Designing a minibinder against a Ferrimonas universal stress protein

A methionine on one helix of the target, a universal stress protein from Ferrimonas, sits at the centre of this site, with both helices of a 63-residue minibinder closing around it. All structures and binding effects here are computed estimates that only experiments could confirm.

Target sequence: MNRYNRVLLAIDFHDDCQTVIDRGLQVVADNDAELFLQHVMEPITVAYSIEAVGFADQMVEMKQTIRENSAKQLQHFGEQLGVPAERRLHSEGIAADEIHRMAKEHNIELIIIGTHGQSGLRSLLGSTANSVLHNVECDVLMVRL

Starting binder: KKKEKKEFKKEAKEMFAQLIKLFERFKEGWDDFSSEQRKEVMKFLKYILYEFENLLEFVEKKQ

The two are predicted to dock like this:
């Protein structure tokens, strides 16, 4: 009897994401579940005052490069895990909000995340994991890193 | 696998070149930036460096 049919694996390319991936694959296999793979980029925001001083072109180019690299990394993991393109979710925003939104949109029954990781603008991952738990409408598996 | 690693190495070189140009531009303007502009430049640099580190780790692990 399957406990979870639709499972969302939210990964951060920082840290040992393979540990989270390996645990997610075990859960998927144990439940014969459909796997969704998500990566959330932090918002690429640049203050208007900086753009006004003539760096706009270089900043736009860098933001585009980062977005493209992130998409290619997600594609790589999606191919490695056998996740079809329609179940590879790449978004930009506040991680917990985007995770909740995608989980609701895709009727996810279990969210799998790591206990910590690091965005470039934050030193403590616990806030993301805590935020996911605060408003979640399904089960969450936190993988100790 | 070899083709994919070669592609990611190329992307790391390209991003590194962009980083160098950005650092040079920020260095040139630094003394003229306001306190608020310096904070925003530092925030942007931290974000870029975090993403560059992720790309470098990805390239390294795919050896």
């Amino acid at each position: 009897m399957n406990r979870y049919n639709r499972v969302l694996l939210a990964i951060d390319f920082h840290d040992d994401c393979q540990t989270v991936i390996d645990r997610g694959l075990q859960v998927v296999a144990d439940n014969d579940a459909e796997l969704f793979l998500q990566h959330v980029m932090e918002p690429i925001t640049v203050a208007y005052s900086i753009e006004a001083v003539g760096f706009a072109d270089q900043m736009v180019e860098m933001k585009q490069t980062i977005r493209e690299n992130s998409a290619k990394q997600l594609q790589h993991f999606g191919e490695q895990l056998g996740v079809p393109a329609e179940r590879r979710l790449h978004s930009e925003g506040i991680a917990a909000d985007e995770i909740h939104r995608m989980a609701k949109e895709h009727n996810i029954e279990l969210i799998i995340i790591g206990t910590h990781g690091q965005s470039g603008l934050r030193s403590l991952l616990g806030s993301t994991a805590n935020s996911v738990l605060h408003n979640v409408e399904c089960d969450v598996l936190m993988v100790r890193l | 696998k070899k083709k994919e690693k070669k592609e990611f190495k190329k992307e790391a070189k390209e991003m590194f070149a962009q980083l160098i140009k950005l650092f040079e531009r920020f260095k040139e303007g630094w003394d003229d930036f306001s306190s608020e502009q310096r904070k925003e430049v530092m925030k942007f640099l931290k974000y870029i460096l975090y993403e560059f580190e992720n790309l470098l780790e990805f390239v390294e692990k795919k050896q």

That methionine is target M62, initially surrounded by binder M15, L19, L22, F44 and I48. Target F55 lies toward one end of the site, and target K72, Q73 and H76 toward the other. Each step mutates the parent, meaning the best binder so far.

1. In the binder's first helix, R25 hydrogen-bonds to target Q58 and the G54 backbone and joins F26 against target F55. In the second, F44 rests on target V46, M59 and M62. What happens to binding with R25→K/F26→M/F44→Y? Predicted binding drops sharply. No reliable pose emerges, so the cause is unclear, though disturbing both neighbours of target F55 may contribute.

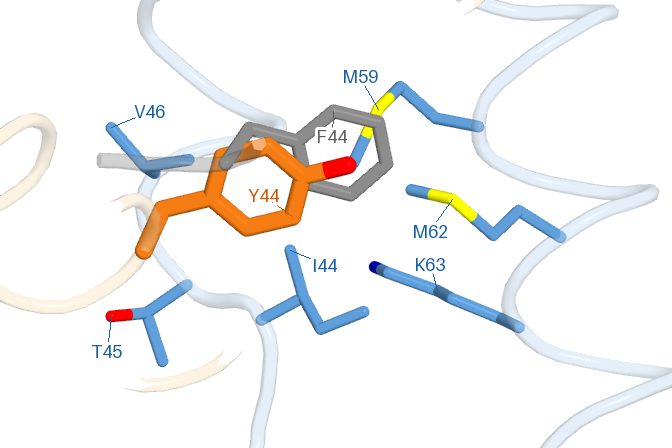
F44→Y near target V46, M59 and M62, with the old side chain gray, the new one orange and target residues blue. These views use one predicted model apiece and draw its polar contacts as dashes; the description keeps to bonds found in a majority of the models.

2. Binder L19 lies against target M62, E51 against target I66, and K62 grazes target H76. Is L19→N/E51→D/K62→R a favourable change? No, it is predicted to be strongly unfavourable. The model cannot place the binder confidently. Shorter, more polar side chains at 19 and 51 may cover the hydrophobic surface poorly.

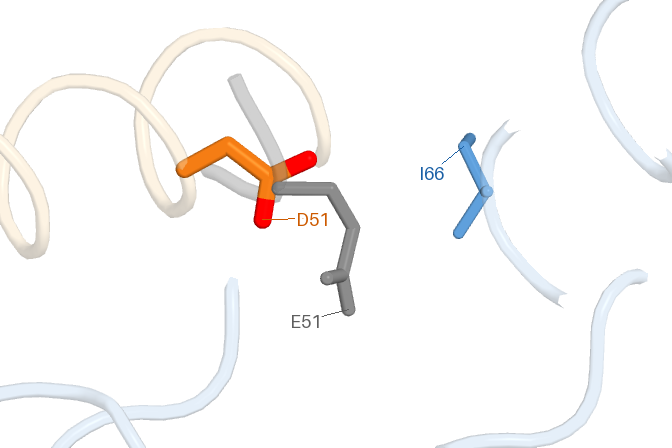
E51→D, overlaid on the parent's pose, beside target I66.

3. Binder Y47 covers target I44 and I66, while E53 brushes target H14. Would Y47→E/E53→K be a step backward? No, predicted binding stands about still. E47 keeps target I44 and hydrogen-bonds to the T45 backbone, while K53 makes no lasting contact. The new bond may offset the lost ring.

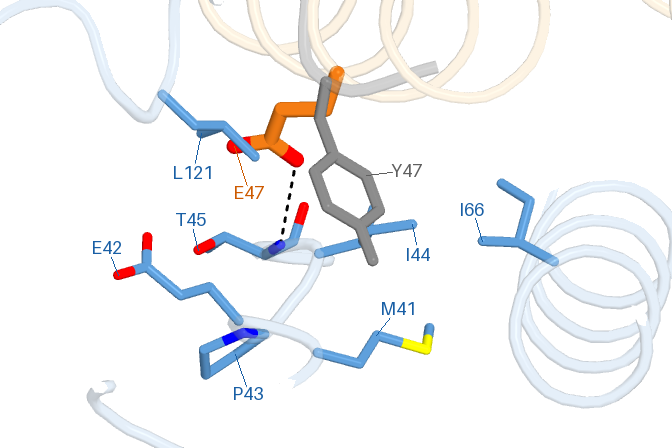
Y47→E among target I44, T45 and I66.

4. Binder Q18 touches target E61 and hydrogen-bonds to T65, E40 leans on target I50, and N54 hydrogen-bonds to target H14. Does Q18→S/E40→W/N54→K make the binder stickier? No, it is predicted to be far less sticky, with no dependable pose. Serine may fall short or tryptophan may crowd the surface, but the effects cannot be separated.

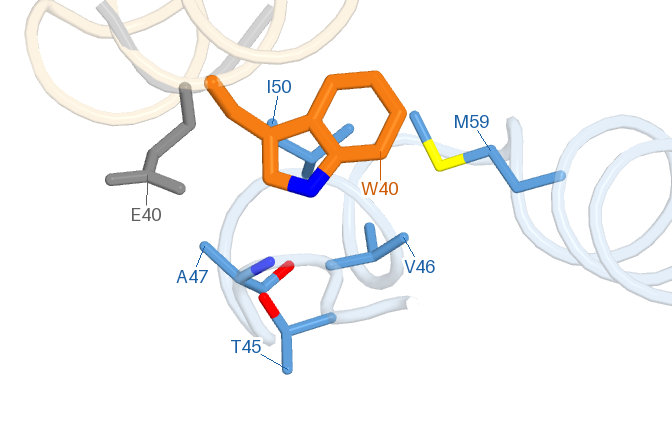
E40→W, overlaid on the parent's pose, near target V46, A47 and I50.

5. Binder F8 rests on target K72 and Q73, I48 on target M62, and E51 on target I66. How does binding respond to F8→W/I48→K/E51→R? It falls steeply in the prediction, and the binder's placement becomes uncertain. Burying a lysine charge against the central methionine is one plausible cost.

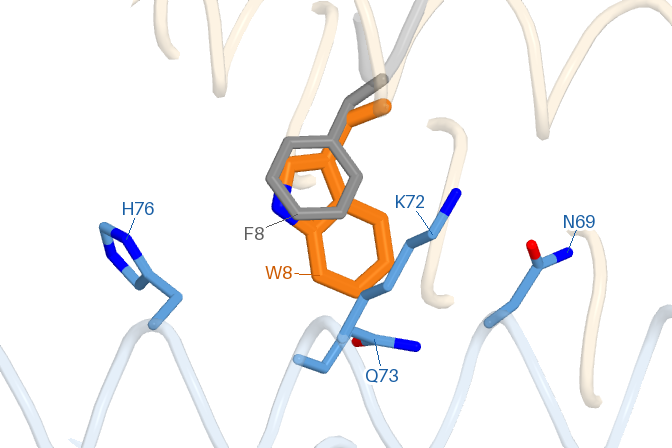
F8→W, overlaid on the parent's pose, beside target K72, Q73 and H76.

6. Binder E4 hydrogen-bonds to target H76 near the like-charged E79, and K43 skims target T45. Is E4→S/K43→F good for binding? No, the computed effect is very unfavourable. No convincing complex forms, and these modest edge contacts do not explain so large a loss.

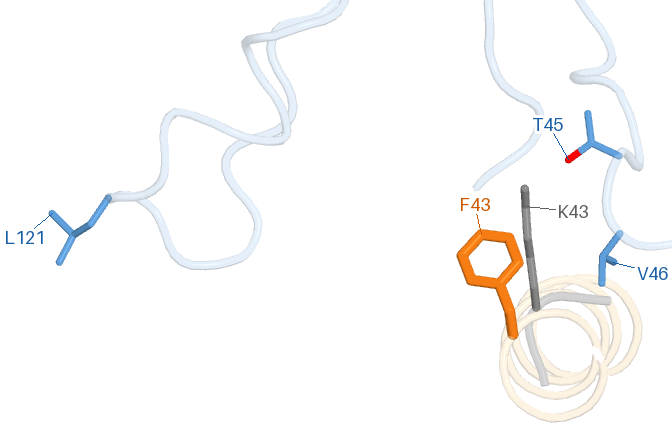
K43→F near target T45, V46 and L121.

7. Binder E11 forms a salt bridge with target K72, and L55 hardly reaches target N69. Would E11→Q/L55→Y set the binder back? No, predicted binding stays roughly level. Q11 hydrogen-bonds to target N69 and K72, and Y55 lies against target N69 and Q73. These contacts seem able to replace the salt bridge.

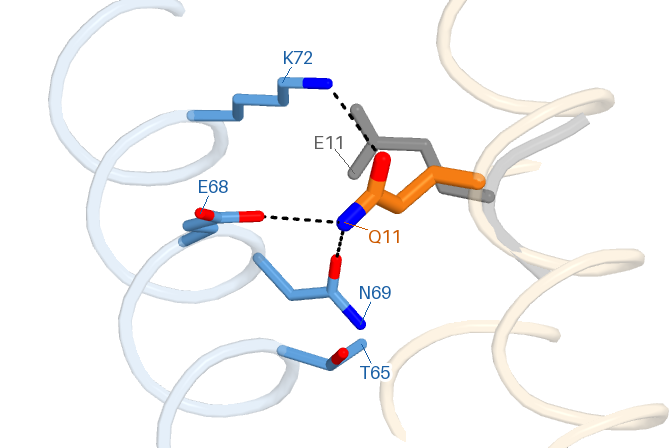
E11→Q beside target N69 and K72.

8. Binder F8 sits on target K72 and Q73, and F26 on target F55. Does F8→Y/F26→M tighten the grip? No, the modelled grip is weaker. Y8 keeps target K72 but loses Q73, while M26 still meets target F55. The added hydroxyl may displace the ring at 8, or methionine may match F55 less well than a ring does.

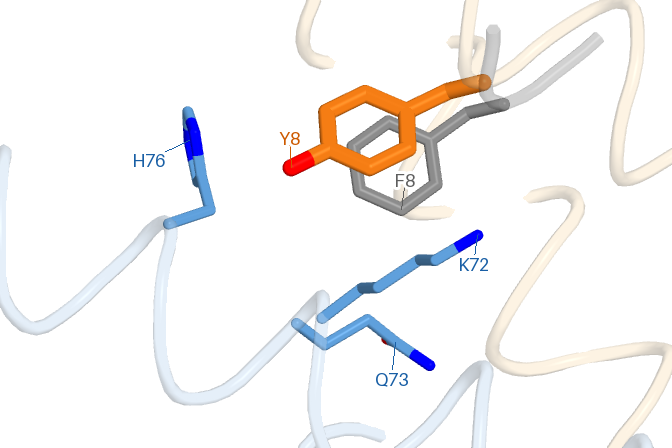
F8→Y beside target K72, Q73 and H76.

9. Binder E7 makes a salt bridge to target K72, and Q37 lightly touches target S49, I50 and V53. What does E7→G/Q37→N do to binding? Predicted binding decreases greatly, leaving no trustworthy pose. Glycine cannot form the bridge and tends to destabilize helices, so it is the likelier suspect.

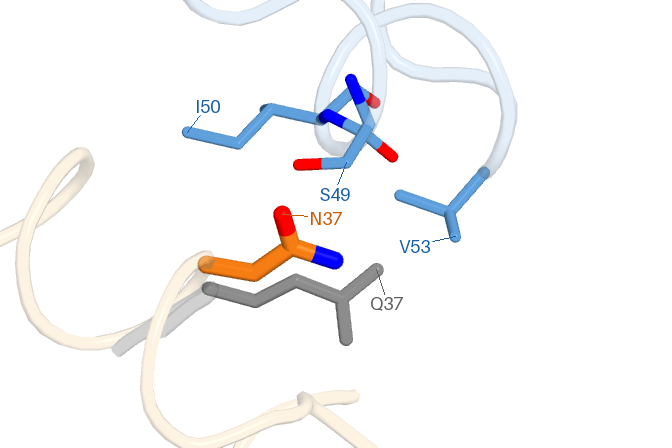
Q37→N, overlaid on the parent's pose, near target S49, I50 and V53.

10. Binder E11 pairs with target K72, F33 in the connecting loop rests on target F55, and K62 grazes target H76. Is E11→I/F33→L/K62→N a favourable change? Yes, it is predicted to be strongly favourable, and this becomes the parent. I11 nestles against target E68, N69 and K72, while L33 and N62 make only faint contact. Isoleucine may suit the carbon stretches of those polar side chains, though no mutation is tested alone.

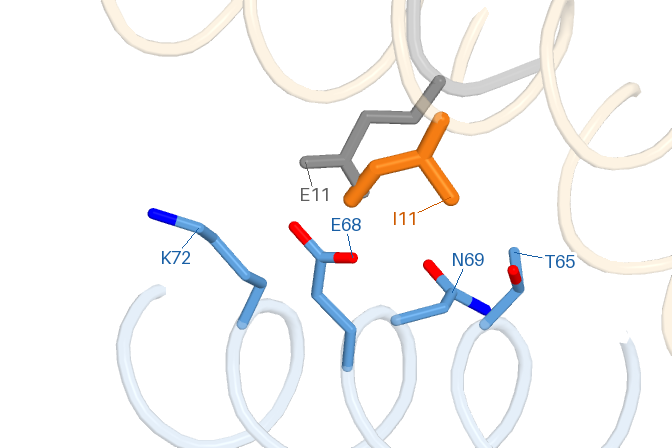
E11→I among target E68, N69 and K72.

11. Binder F26 meets target F55, and F58 spans target Q73, H76 and F77. Would F26→Y/F58→Y be a step backward? Yes, predicted binding worsens. Y26 stays on target F55, and Y58 gains a hydrogen bond to target H76 but leaves Q73. The new bond may not repay the lost packing or the cost of shielding hydroxyls from water.

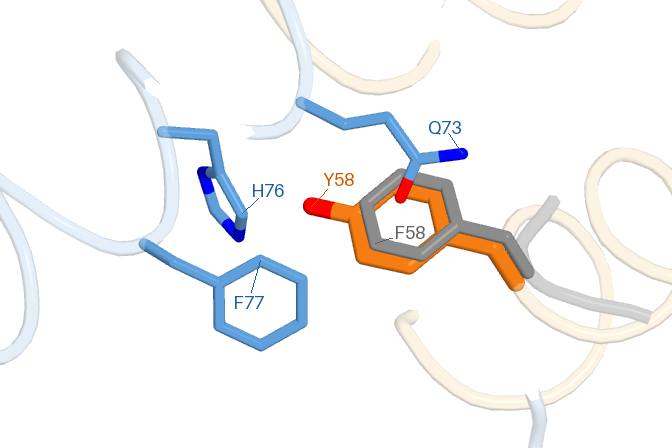
F58→Y beside target Q73, H76 and F77.

12. Binder R25 lies along target F55 and Q58 and hydrogen-bonds to the G54 backbone, while F44 contacts target V46 and M59. Does R25→Q/F44→L make the binder stickier? No, it is predicted to be about equally sticky. Both replacements keep the packing, and only the backbone bond disappears. Covering these surfaces appears to matter more than charge or aromaticity.

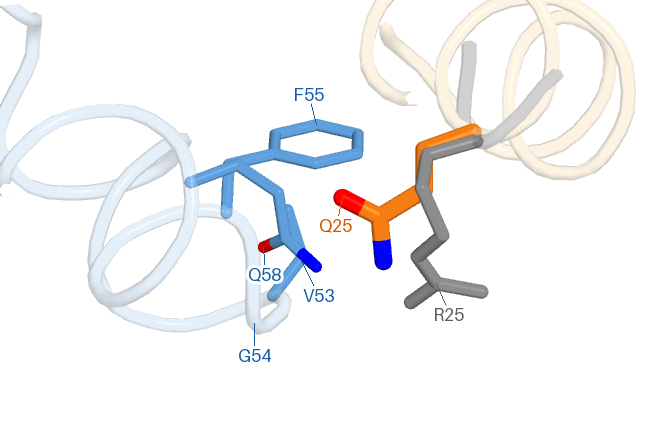
R25→Q near target G54, F55 and Q58.

13. Binder L19 now only skims target M62, Y50 covers target H14, and F58 spans target Q73, H76 and F77. What happens with L19→I/Y50→L/F58→N? Computed binding decreases. I19 changes little, L50 scarcely reaches target H14, and N58 hydrogen-bonds to target Q73 but abandons H76 and F77. Lost contact between rings is a likely cause.

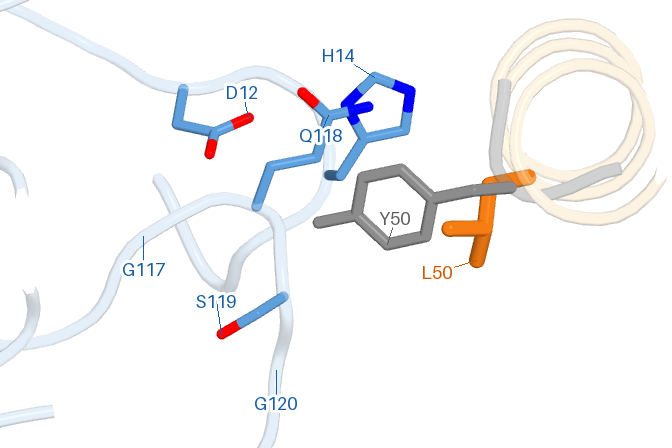
Y50→L near target D12, H14 and Q118.

14. Binder Y47 rests on target I44 and I66, and N54 on target H14. Does Y47→K/N54→Q favour binding? The prediction is neutral, neither helpful nor harmful. K47 trades its packing for a salt bridge with target E42, and Q54 stays on target H14. With step 3, this suggests that position 47 accepts either charge because polar partners lie nearby.

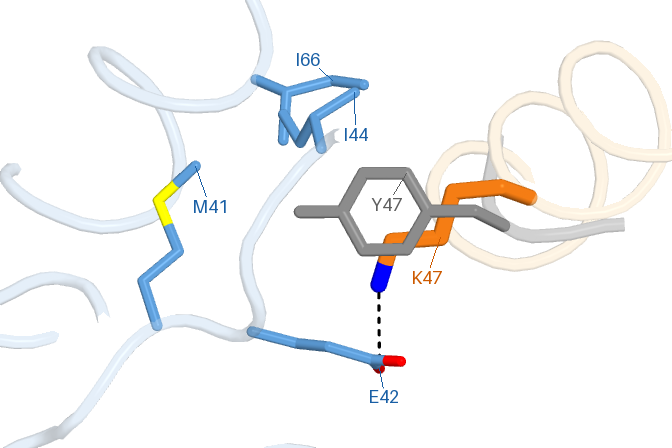
Y47→K among target E42, I44 and I66.

15. Binder I48 touches target M62, and N54 touches target H14. Would I48→V/N54→D lose ground? No, it is a predicted step forward and becomes the parent. V48 retains target M62, while D54 lies against target F13 and H14 and hydrogen-bonds to Q73. Binder E40 and K43 also gain contacts along the target loop at I44 to A47. The smaller valine may let the helix settle, or aspartate may anchor it better.

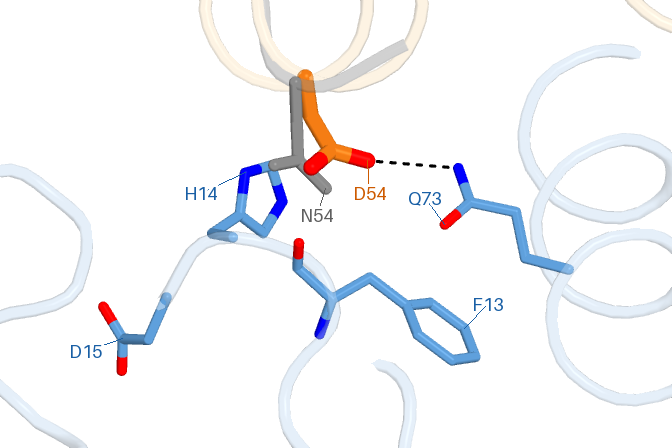
N54→D among target F13, H14 and Q73.

16. Binder F8 now covers target K72, Q73 and H76, K46 has no stable partner, and N62 brushes target H76. Does F8→Y/K46→Y/N62→H strengthen the hold? No, the predicted hold is much weaker. Y8 hydrogen-bonds to the target K72 backbone but loses Q73 and H76. H62 bonds to target H76, and Y46 finds no partner. As in step 8, tyrosine seems to seat poorly at position 8.

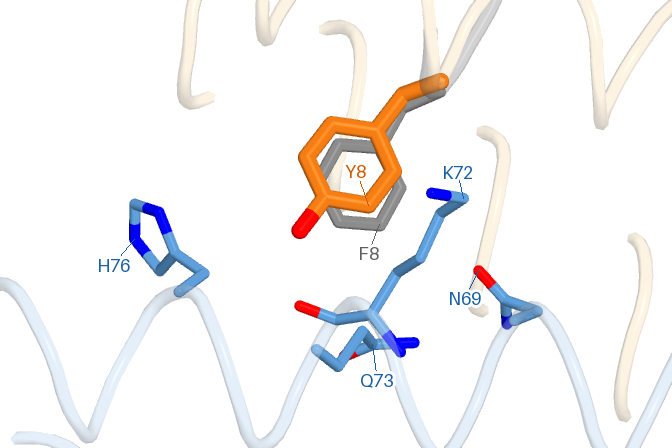
F8→Y near target N69, K72, Q73 and H76.

17. Binder E7 bridges to target K72, next to F8 on target K72, Q73 and H76. How does binding change with E7→D/F8→H? It is predicted to decrease. Both new residues make only glancing contact. Aspartate is probably too short for the salt bridge, and histidine too small and polar to replace phenylalanine.

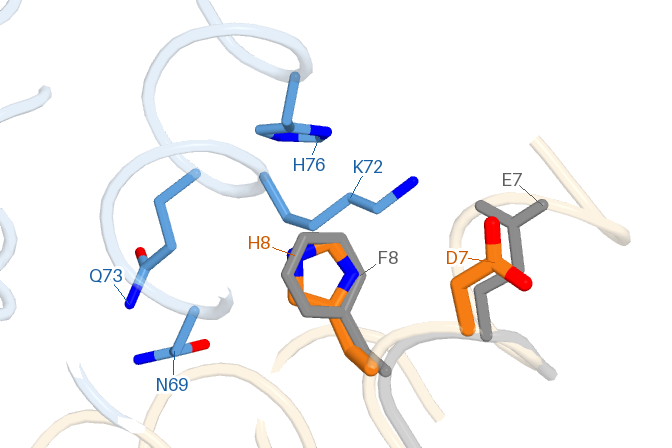
E7→D/F8→H beside target K72, Q73 and H76.

18. Binder E14 sits near the like-charged target E68, G29 has no steady contact, and F44 touches target I44, V46, M59, M62 and K63. Is E14→K/G29→K/F44→Y a favourable change? It is predicted to be neutral. K14 forms a salt bridge with target E68 and K29 reaches target F55, but Y44 loses target M62 and K63. Gains and losses may cancel.

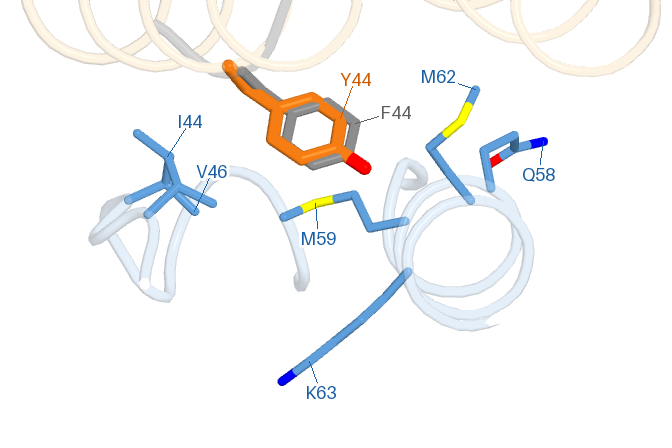
F44→Y among target I44, V46, M59 and M62.

The best design comes from step 15 and carries E11→I/F33→L/I48→V/N54→D/K62→N. It has a confidently modelled interface and is predicted to bind far better than the starting binder.

Final binder: KKKEKKEFKKIAKEMFAQLIKLFERFKEGWDDLSSEQRKEVMKFLKYVLYEFEDLLEFVEKNQ

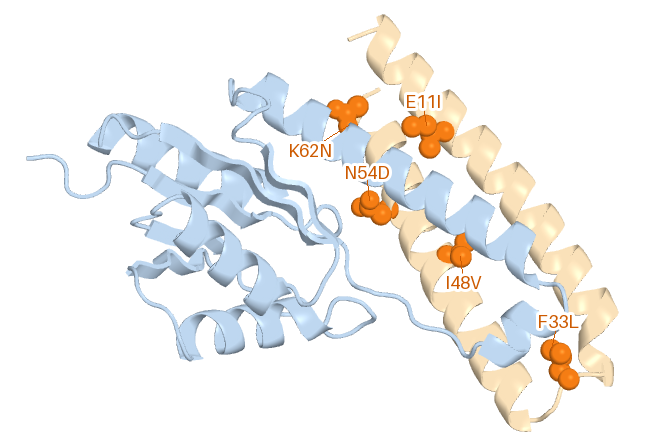
The whole final complex, with the target pale blue, the binder pale orange and side chains that differ from the start as orange spheres.

The predictions favor a hydrophobic centre, with binder M15, L19, L22, F44 and V48 around target M62, and F26 on target F55. They favor phenylalanine at binder positions 8 and 58 against target Q73 and H76, tyrosine at 50 on target H14, and a glutamate at 7 long enough to reach target K72. Isoleucine at 11 and aspartate at 54 belong to the improved designs, though each arrives with other mutations. Binder positions 25 and 47 appear tolerant, and 44 accepts leucine or tyrosine in some combinations.

The predictions argue against polar or charged residues at binder positions 19 and 48, shortening E7, and replacing F8, F26 or F58, although all this evidence comes from combined mutations. On this target, a new hydrogen bond often fails to make up for lost packing.